Design review of a nanobody against a Nostoc tetratricopeptide repeat protein

The target was a tetratricopeptide repeat protein from an unclassified Nostoc, possibly one domain of a longer chain. The site ran across several of its helical repeats and their connecting loops, a surface rich in tyrosine, asparagine and leucine. All structures and binding effects described here were computed, and none was measured.

Target sequence: MAHNNLGNALYGQGKSEQAIAAYQRALQIDPNYAIAHNNLGKALYGQGKLEQVIAAYQRALQIDPNFASAHNNLGNTLYEQGKLEEAIAAYQRTLQIDPNNATAHNNLGLVLHGQGKLEEAIAAYQRTLQIDPNNATAHYNLGNALYEQGKVKEAIAAYQRTLQIDPNYANAHNNLGRVRYNQGKLEEAISAYQRAL

Starting nanobody: QVQLQESGGGLVQAGGSLRLSCKASGITLGKYKTTWYRQAPGKERELVALIYVFGGTKTVDSVKGRFTISRDNVQNTVYLEMNNLKPEDTAVYYCNARHLARREDYWGQGTQVTVSS

A model of the two together, with the target as the first chain:
Amino acid sequence: MAHNNLGNALYGQGKSEQAIAAYQRALQIDPNYAIAHNNLGKALYGQGKLEQVIAAYQRALQIDPNFASAHNNLGNTLYEQGKLEEAIAAYQRTLQIDPNNATAHNNLGLVLHGQGKLEEAIAAYQRTLQIDPNNATAHYNLGNALYEQGKVKEAIAAYQRTLQIDPNYANAHNNLGRVRYNQGKLEEAISAYQRAL
Amino acid sequence: QVQLQESGGGLVQAGGSLRLSCKASGITLGKYKTTWYRQAPGKERELVALIYVFGGTKTVDSVKGRFTISRDNVQNTVYLEMNNLKPEDTAVYYCNARHLARREDYWGQGTQVTVSS
């Protein structure tokens, strides 16, 4: 318990190596501490040690198969390895345990979006926004998927909602500029691009 | 049109510091694995550091503790902070962005870093 709490404090300060050592000491005392295995995985992920990360999350899930955060974190790591179908399955397991996990819905949407499965990606982003309506990034992602579908007015509305939440969201300004440019509205495009700077 | 623009290179004395920037247009860098590579004269291009889509980073052992990669999603820019520079760090540094799901792969033009003794 105390070594895990020390690890969390060190992790929060960006001291990843010291955080890892603290989590490992917690696991020497209690090897069946699912939370410490997951926290070790998060610290190792920050250092890009993806095989060790997967092993840590898998150990957490061996101890507690219903650990939604560990399934989601495993999904992220599998995505970084290019294992897209396995990442999707991990996010889906997250959502079986915790259907209102906005992070998992958004992450699932990102993978599906990258695969060109636009209708499914849009649905996932919309579920994200049902849970977390003020998620600027999810509105932005929805806008991109809608634009790729040819739903230009809806994409503009999504980018505008992004900017209502975070007026400094450079990518949303840039993408509004691109939309205005493609409409032939060059002055509006220039204004949007300038705000993206 | 997708463009990666590196900047921040130059001539620096050994022990000095530089900050390289890779600013993207036409793509959202936060959806890409972004990697800094370098190529010294007569050498093969080598990986220096990378940042994953979900924020994990990796640096090679030869620059561990001296170089730090980071990403600013608001500015759509990836940085390489280079400290305690050595003459062997002299190279052209390239930014690469790779989309793992779309299998897209983009390269910048490179920026020269020269470290004098």
């Amino acid at each position: 318990m105390a070594h895990n709490n020390l690890g969390n404090a060190l992790y929060g300060q960006g001291k990843s190596e010291q955080a890892i050592a603290a989590y490992q000491r917690a696991l020497q005392i209690d090897p069946n501490y699912a939370i410490a295995h997951n926290n070790l995985g998060k610290a190792l992920y920050g250092q890009g040690k993806l095989e060790q990360v997967i092993a840590a999350y898998q150990r957490a899930l061996q101890i507690d198969p219903n650990f939604a955060s560990a399934h989601n974190n495993l999904g992220n790591t599998l995505y970084e390895q290019g294992k897209l179908e396995e990442a999707i399955a991990a996010y889906q397991r997250t959502l079986q345990i915790d259907p209102n996990n906005a992070t998992a819905h958004n992450n699932l949407g990102l993978v599906l979006h990258g695969q060109g499965k636009l209708e499914e990606a849009i649905a996932a982003y919309q579920r994200t926004l049902q849970i977390d309506p003020n998620n600027a990034t999810a509105h932005y992602n929805l806008g991109n998927a809608l634009y790729e579908q040819g739903k230009v007015k809806e994409a503009i509305a999504a980018y505008q909602r992004t900017l209502q939440i975070d007026p400094n969201y450079a990518n949303a300004h840039n993408n509004l500029g691109r939309v205005r440019y493609n409409q032939g509205k060059l002055e509006e495009a220039i204004s949007a691009y300038q705000r993206a700077l | 049109q997708v463009q990666l623009q590196e900047s921040g290179g130059g001539l620096v004395q050994a022990g000095g510091s530089l900050r390289l920037s890779c600013k993207a247009s036409g793509i959202t860098l936060g959806k890409y694995k972004t990697t800094w590579y370098r190529q010294a004269p007569g050498k093969e291009r080598e990986l220096v550091a990378l940042i994953y889509v979900f924020g994990g980073t990796k640096t090679v052992d030869s620059v561990k503790g001296r170089f730090t990669i980071s990403r600013d999603n608001v500015q759509n820019t990836v940085y390489l902070e280079m400290n305690n520079l050595k003459p062997e760090d002299t190279a052209v540094y390239y930014c690469n962005a790779r989309h793992l799901a779309r299998r897209e792969d983009y390269w910048g033009q490179g920026t020269q870093v020269t470290v004098s003794s």

Numbering is sequential along each chain rather than by an antibody scheme. Initially, the nanobody's CDR1 met target Y140 and N141, CDR2 lay against target Y45, Y79 and E80, and CDR3 reached target G114 and E148. Every swap was made in the nanobody, and each trial was compared with the parent sequence, the best design up to that point.

Trial 1 combined L100Q and R103K in CDR3, and predicted affinity rose. Leucine had rested against target Y79 and E80. Glutamine kept the Y79 contact and hydrogen-bonded to the E80 backbone, while neither residue at 103 engaged the target steadily. The new bond may have helped, but the swaps were not separated. Both were carried forward.

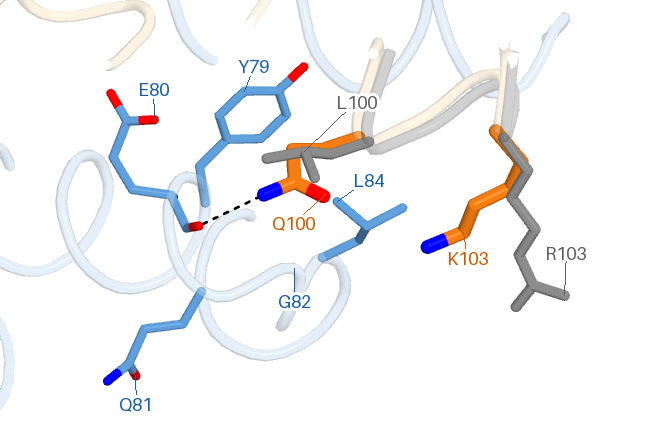
L100Q and R103K near target Y79, E80 and G82, with old side chains gray, new ones orange and target residues blue. Dashes in these pictures mark polar contacts in a single prediction; some don't hold up in repeat predictions, and the text doesn't count them.

Trial 2, K31P in CDR1 with G56A in CDR2, was predicted to weaken binding. Lysine had touched target L110 and hydrogen-bonded to N141, whereas proline, which has no hydrogen-bond donor, only grazed target Y79. Alanine leaned on target Y45 in place of glycine's backbone bond, and neighbouring backbone bonds to target Y45 and G48 vanished too. Either swap could have been responsible.

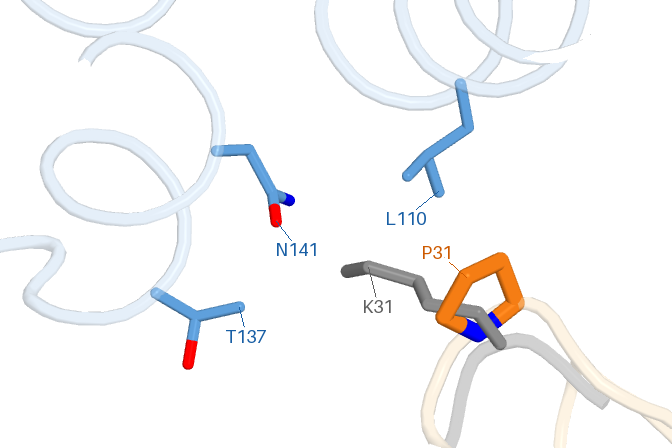
K31P beside target L110, T137 and N141.

In trial 3, F54Y in CDR2 gave a large predicted loss. Phenylalanine had nestled among target Y45, N76, Y79, E80 and N107, and the variant could not be placed reliably. Since tyrosine adds only a hydroxyl, this pocket may lack the room or a bonding partner for it.

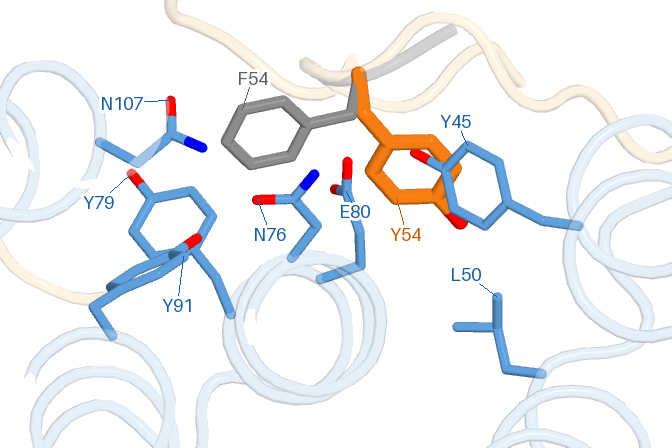
F54Y laid onto the parent's pose, among target Y45, N76, Y79, E80 and N107.

Trial 4 paired G55S in CDR2 with A101L in CDR3, and predicted affinity fell sharply. The glycine backbone had bonded to target Y45, and alanine had sat against target L84 and G114. Both replacements were bulkier, but with no dependable model of the complex, the cause remained unclear.

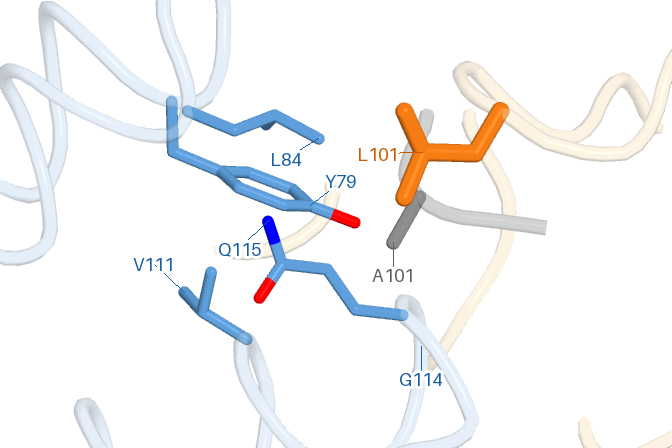
A101L near target L84, G114 and Q115.

Trial 5 made the CDR1 swap K31Y, and the modelled interface improved. Tyrosine kept lysine's contact with target L110 and its hydrogen bond to N141, while also lying against H113 and N141 and bonding to N144. A broad ring with a polar tip appeared to suit this mixed patch. K31Y joined the parent sequence.

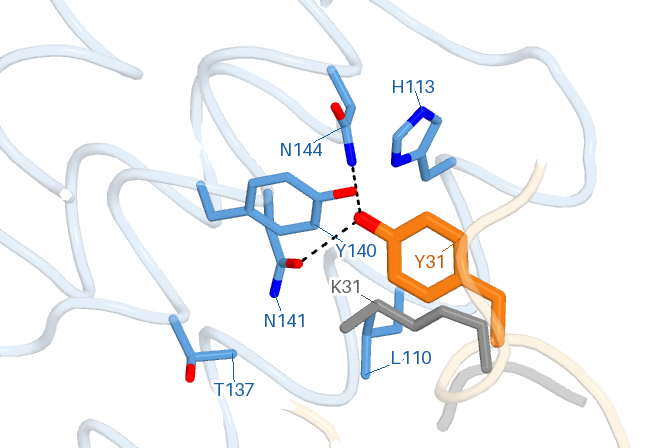
K31Y with target L110, H113, N141 and N144.

With Y31I in CDR1 and Q100H in CDR3, trial 6 was predicted to be very harmful. Isoleucine gave up tyrosine's hydrogen bonds and merely brushed target Y79 and L110. Histidine touched target G82 instead of holding Y79 and the E80 backbone. Both loops lost contacts, so the blame could not be divided from this trial alone.

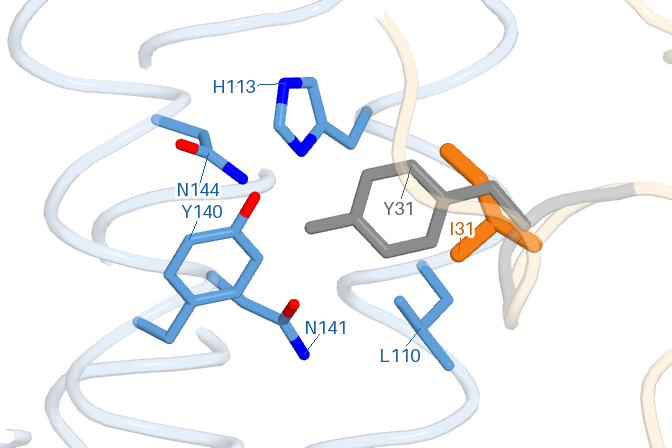
Y31I facing target L110, H113, N141 and N144.

Trial 7 introduced V53E and F54N in CDR2, for a steep predicted loss. Valine had lain against target Y79, and phenylalanine had filled the adjoining pocket, both with backbone bonds to target E80. No trustworthy pose emerged. A negative charge near E80 and the removal of the ring were both plausible causes.

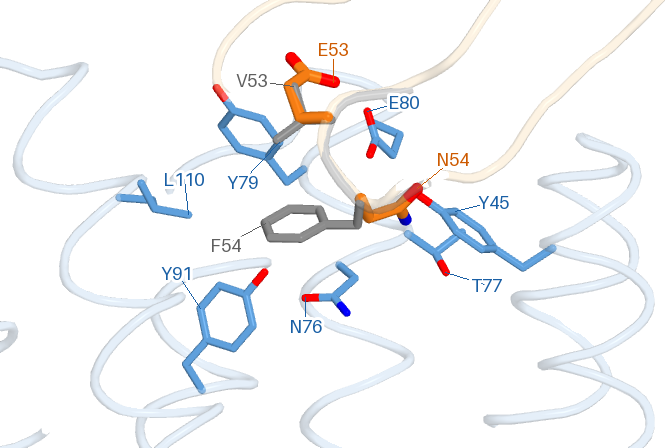
V53E and F54N laid onto the parent's pose, near target Y45, Y79 and E80.

Y31L, the CDR1 swap of trial 8, lowered predicted affinity. Leucine retained target L110 but lost H113 and the hydrogen bonds to N141 and N144. Hydrophobic contact alone was apparently an incomplete substitute for tyrosine.

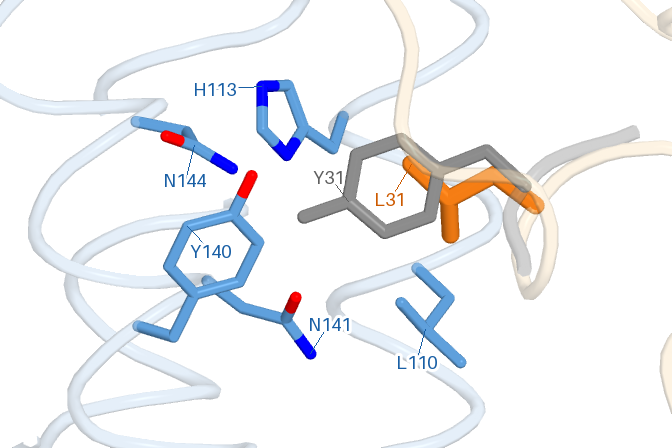
Y31L alongside target L110, H113, N141 and N144.

Trial 9 tested Y52I in CDR2, and the modelled interface deteriorated badly. Tyrosine had covered target L50 and E80, whereas isoleucine touched Y45 and E80. Although nanobody Q100 gained contact with target G82, nanobody V53 and F54 lost their backbone bonds to target E80. The ring therefore seemed to help position the loop around it.

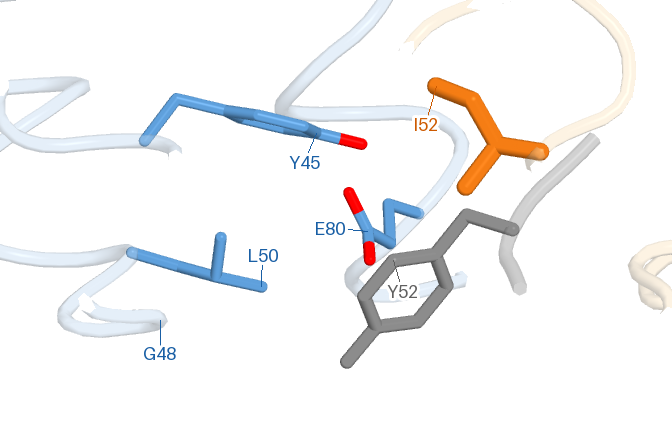
Y52I near target Y45, L50 and E80.

In trial 10, G26H in CDR1 and A101H in CDR3 left predicted affinity about level. Position 26 stayed at the fringe, skimming target R178. Histidine at 101 traded alanine's contact with target G114 for L84 and Q115, while nanobody F54 lost its side-chain contact with target E80. The exchanges may have cancelled out, and neither swap was kept.

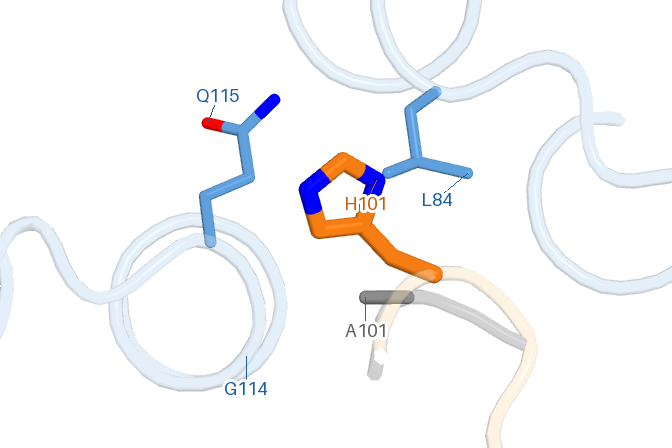
A101H beside target L84, G114 and Q115.

Trial 11, Q100P in CDR3, was predicted to be harmless. Proline kept target Y79 but lost the hydrogen bond to the E80 backbone, while nanobody F54 and A101 gained contact with target L110 and L84, respectively. That bond was thus dispensable, perhaps because the added packing compensated. Glutamine stayed in the parent sequence.

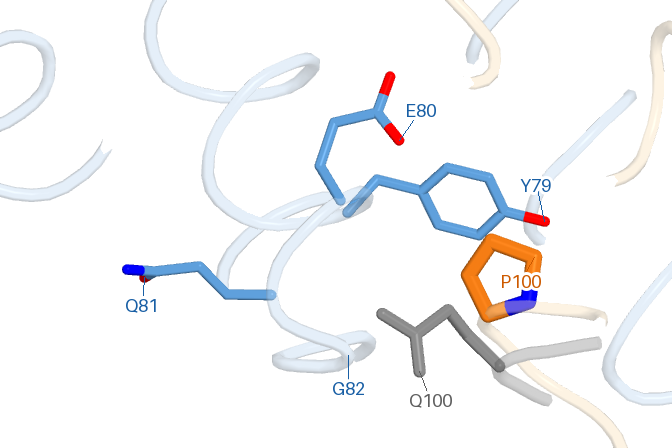
Q100P near target Y79, E80 and G82.

Trial 12 made Y31I alone and produced a predicted loss. Like leucine, isoleucine held only target L110, leaving H113, N141 and N144 behind. The drop was smaller than in trial 6, suggesting that Q100H had added to the damage there.

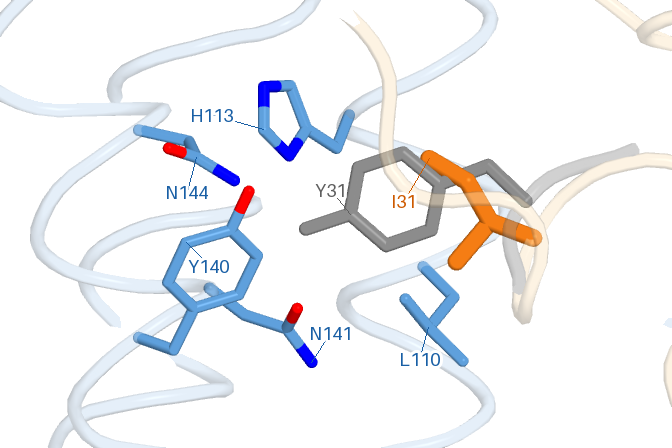
Y31I with target L110, H113, N141 and N144.

For trial 13, G55A in CDR2, predicted binding was essentially unchanged. Glycine's backbone bond to target Y45 gave way to a faint touch, while nanobody F54 picked up target L110. A methyl group seemed tolerable here, but the swap was not retained.

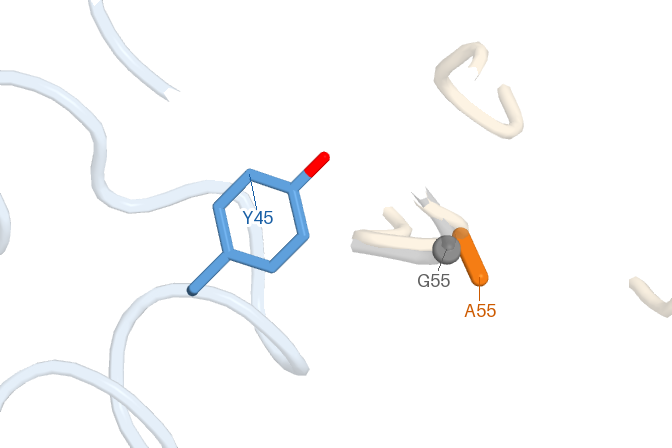
G55A next to target Y45.

Trial 14 joined Y31S in CDR1 to Q100P in CDR3, and was predicted to weaken binding greatly. Serine made no lasting contact, probably being too short to span tyrosine's patch. Proline again kept target Y79 and nanobody A101 gained target L84, but nanobody R102 lost its salt bridge to target E148. Because Q100P alone had been neutral, Y31S was the likelier cause.

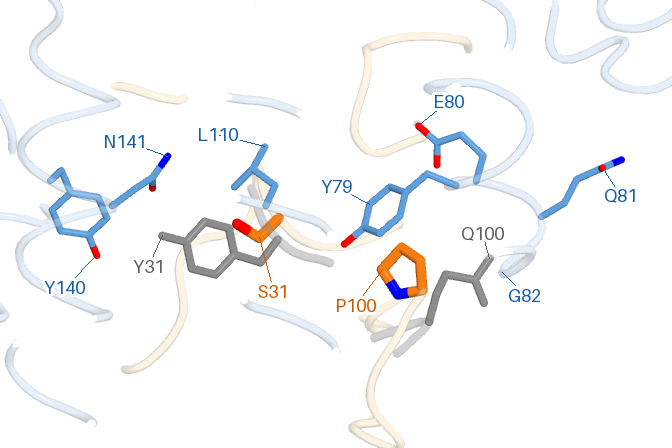
Y31S and Q100P with target Y79, E80, L110 and N141.

Trial 15 placed T28I in CDR1, and predicted affinity fell. Threonine had both touched and hydrogen-bonded to target Y140. Isoleucine touched Y140 and N171 but had no hydroxyl for the bond. Nanobody Y31 also lost target H113, and framework V74 lost target Y169 and A170, suggesting that threonine helped seat this side of the nanobody.

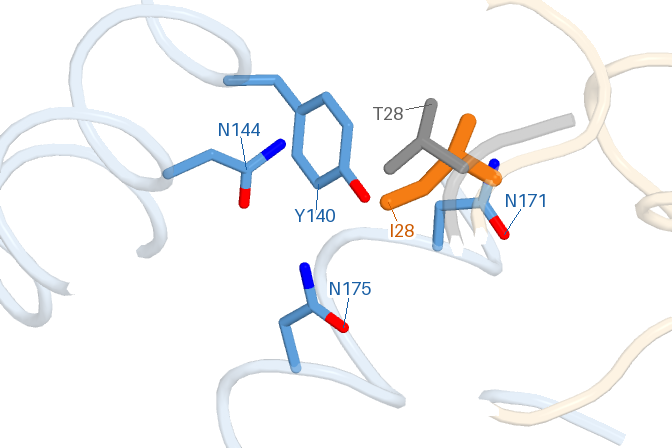
T28I near target Y140, N144 and N171.

In trial 16, R98F in CDR3 brought a predicted gain. Neither arginine nor phenylalanine touched the target steadily, so the contacts did not explain it, though an effect on loop shape was possible. The swap was carried forward.

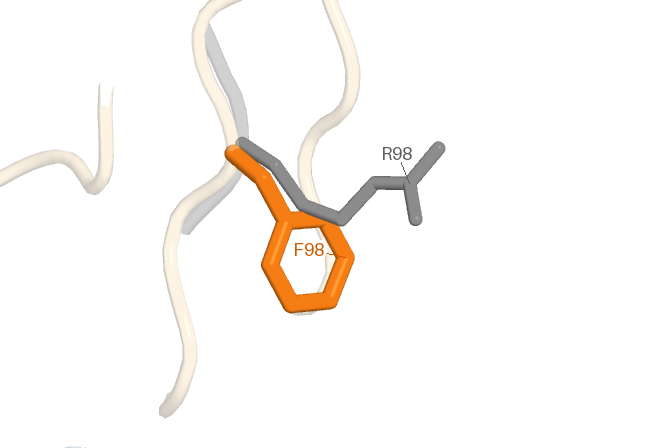
R98F, with no target residue close enough to be drawn.

Trial 17 combined Y31F in CDR1 with Y52P in CDR2, and predicted affinity dropped heavily. The first swap removed the hydroxyl from the tyrosine bonded to target N141 and N144, and the second removed the ring covering target L50 and E80. The resulting pose was too uncertain to interpret, and the hydroxyl's own worth remained unresolved.

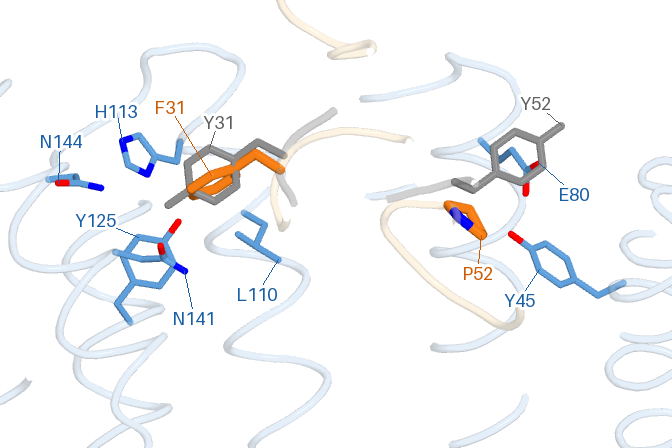
Y31F and Y52P with target Y45, E80, L110, N141 and N144.

The best design overall came from trial 16. It carried K31Y, R98F, L100Q and R103K, and was predicted to bind far better than the start, with a confidently modelled interface.

Final nanobody: QVQLQESGGGLVQAGGSLRLSCKASGITLGYYKTTWYRQAPGKERELVALIYVFGGTKTVDSVKGRFTISRDNVQNTVYLEMNNLKPEDTAVYYCNAFHQARKEDYWGQGTQVTVSS

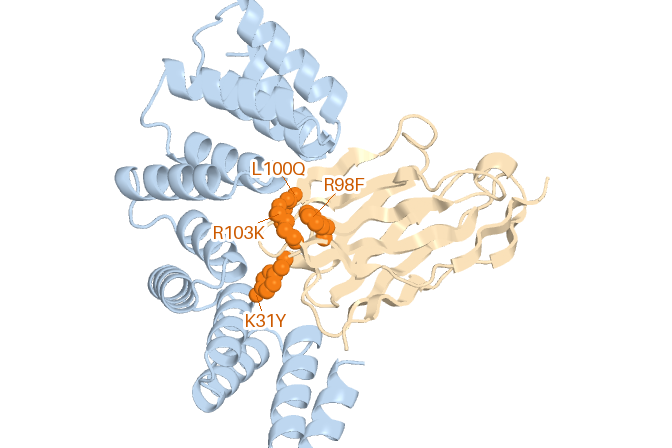
The final complex, with the target pale blue, the nanobody pale orange and the side chains that differ from the start as orange spheres.

The predictions favored aromatic side chains at the nanobody's main anchors: tyrosine at 31 across target L110, H113, N141 and N144, tyrosine at 52 over target L50 and E80, and phenylalanine at 54 in the pocket between target Y45 and Y79. They also favored threonine at 28 for its bond to target Y140, and phenylalanine at 98 for reasons unknown. Position 100 accepted glutamine or proline against target Y79, and 55 accepted glycine or alanine. The model further relied on backbone bonds from CDR2, framework contacts with target N168 to N171, and salt bridges from nanobody R102 to target E148 and nanobody K64 to target E17, though R102, K64 and the framework were never varied. The predictions argued against aliphatic or small residues at 31, isoleucine at 28 or 52, and an added hydroxyl at 54.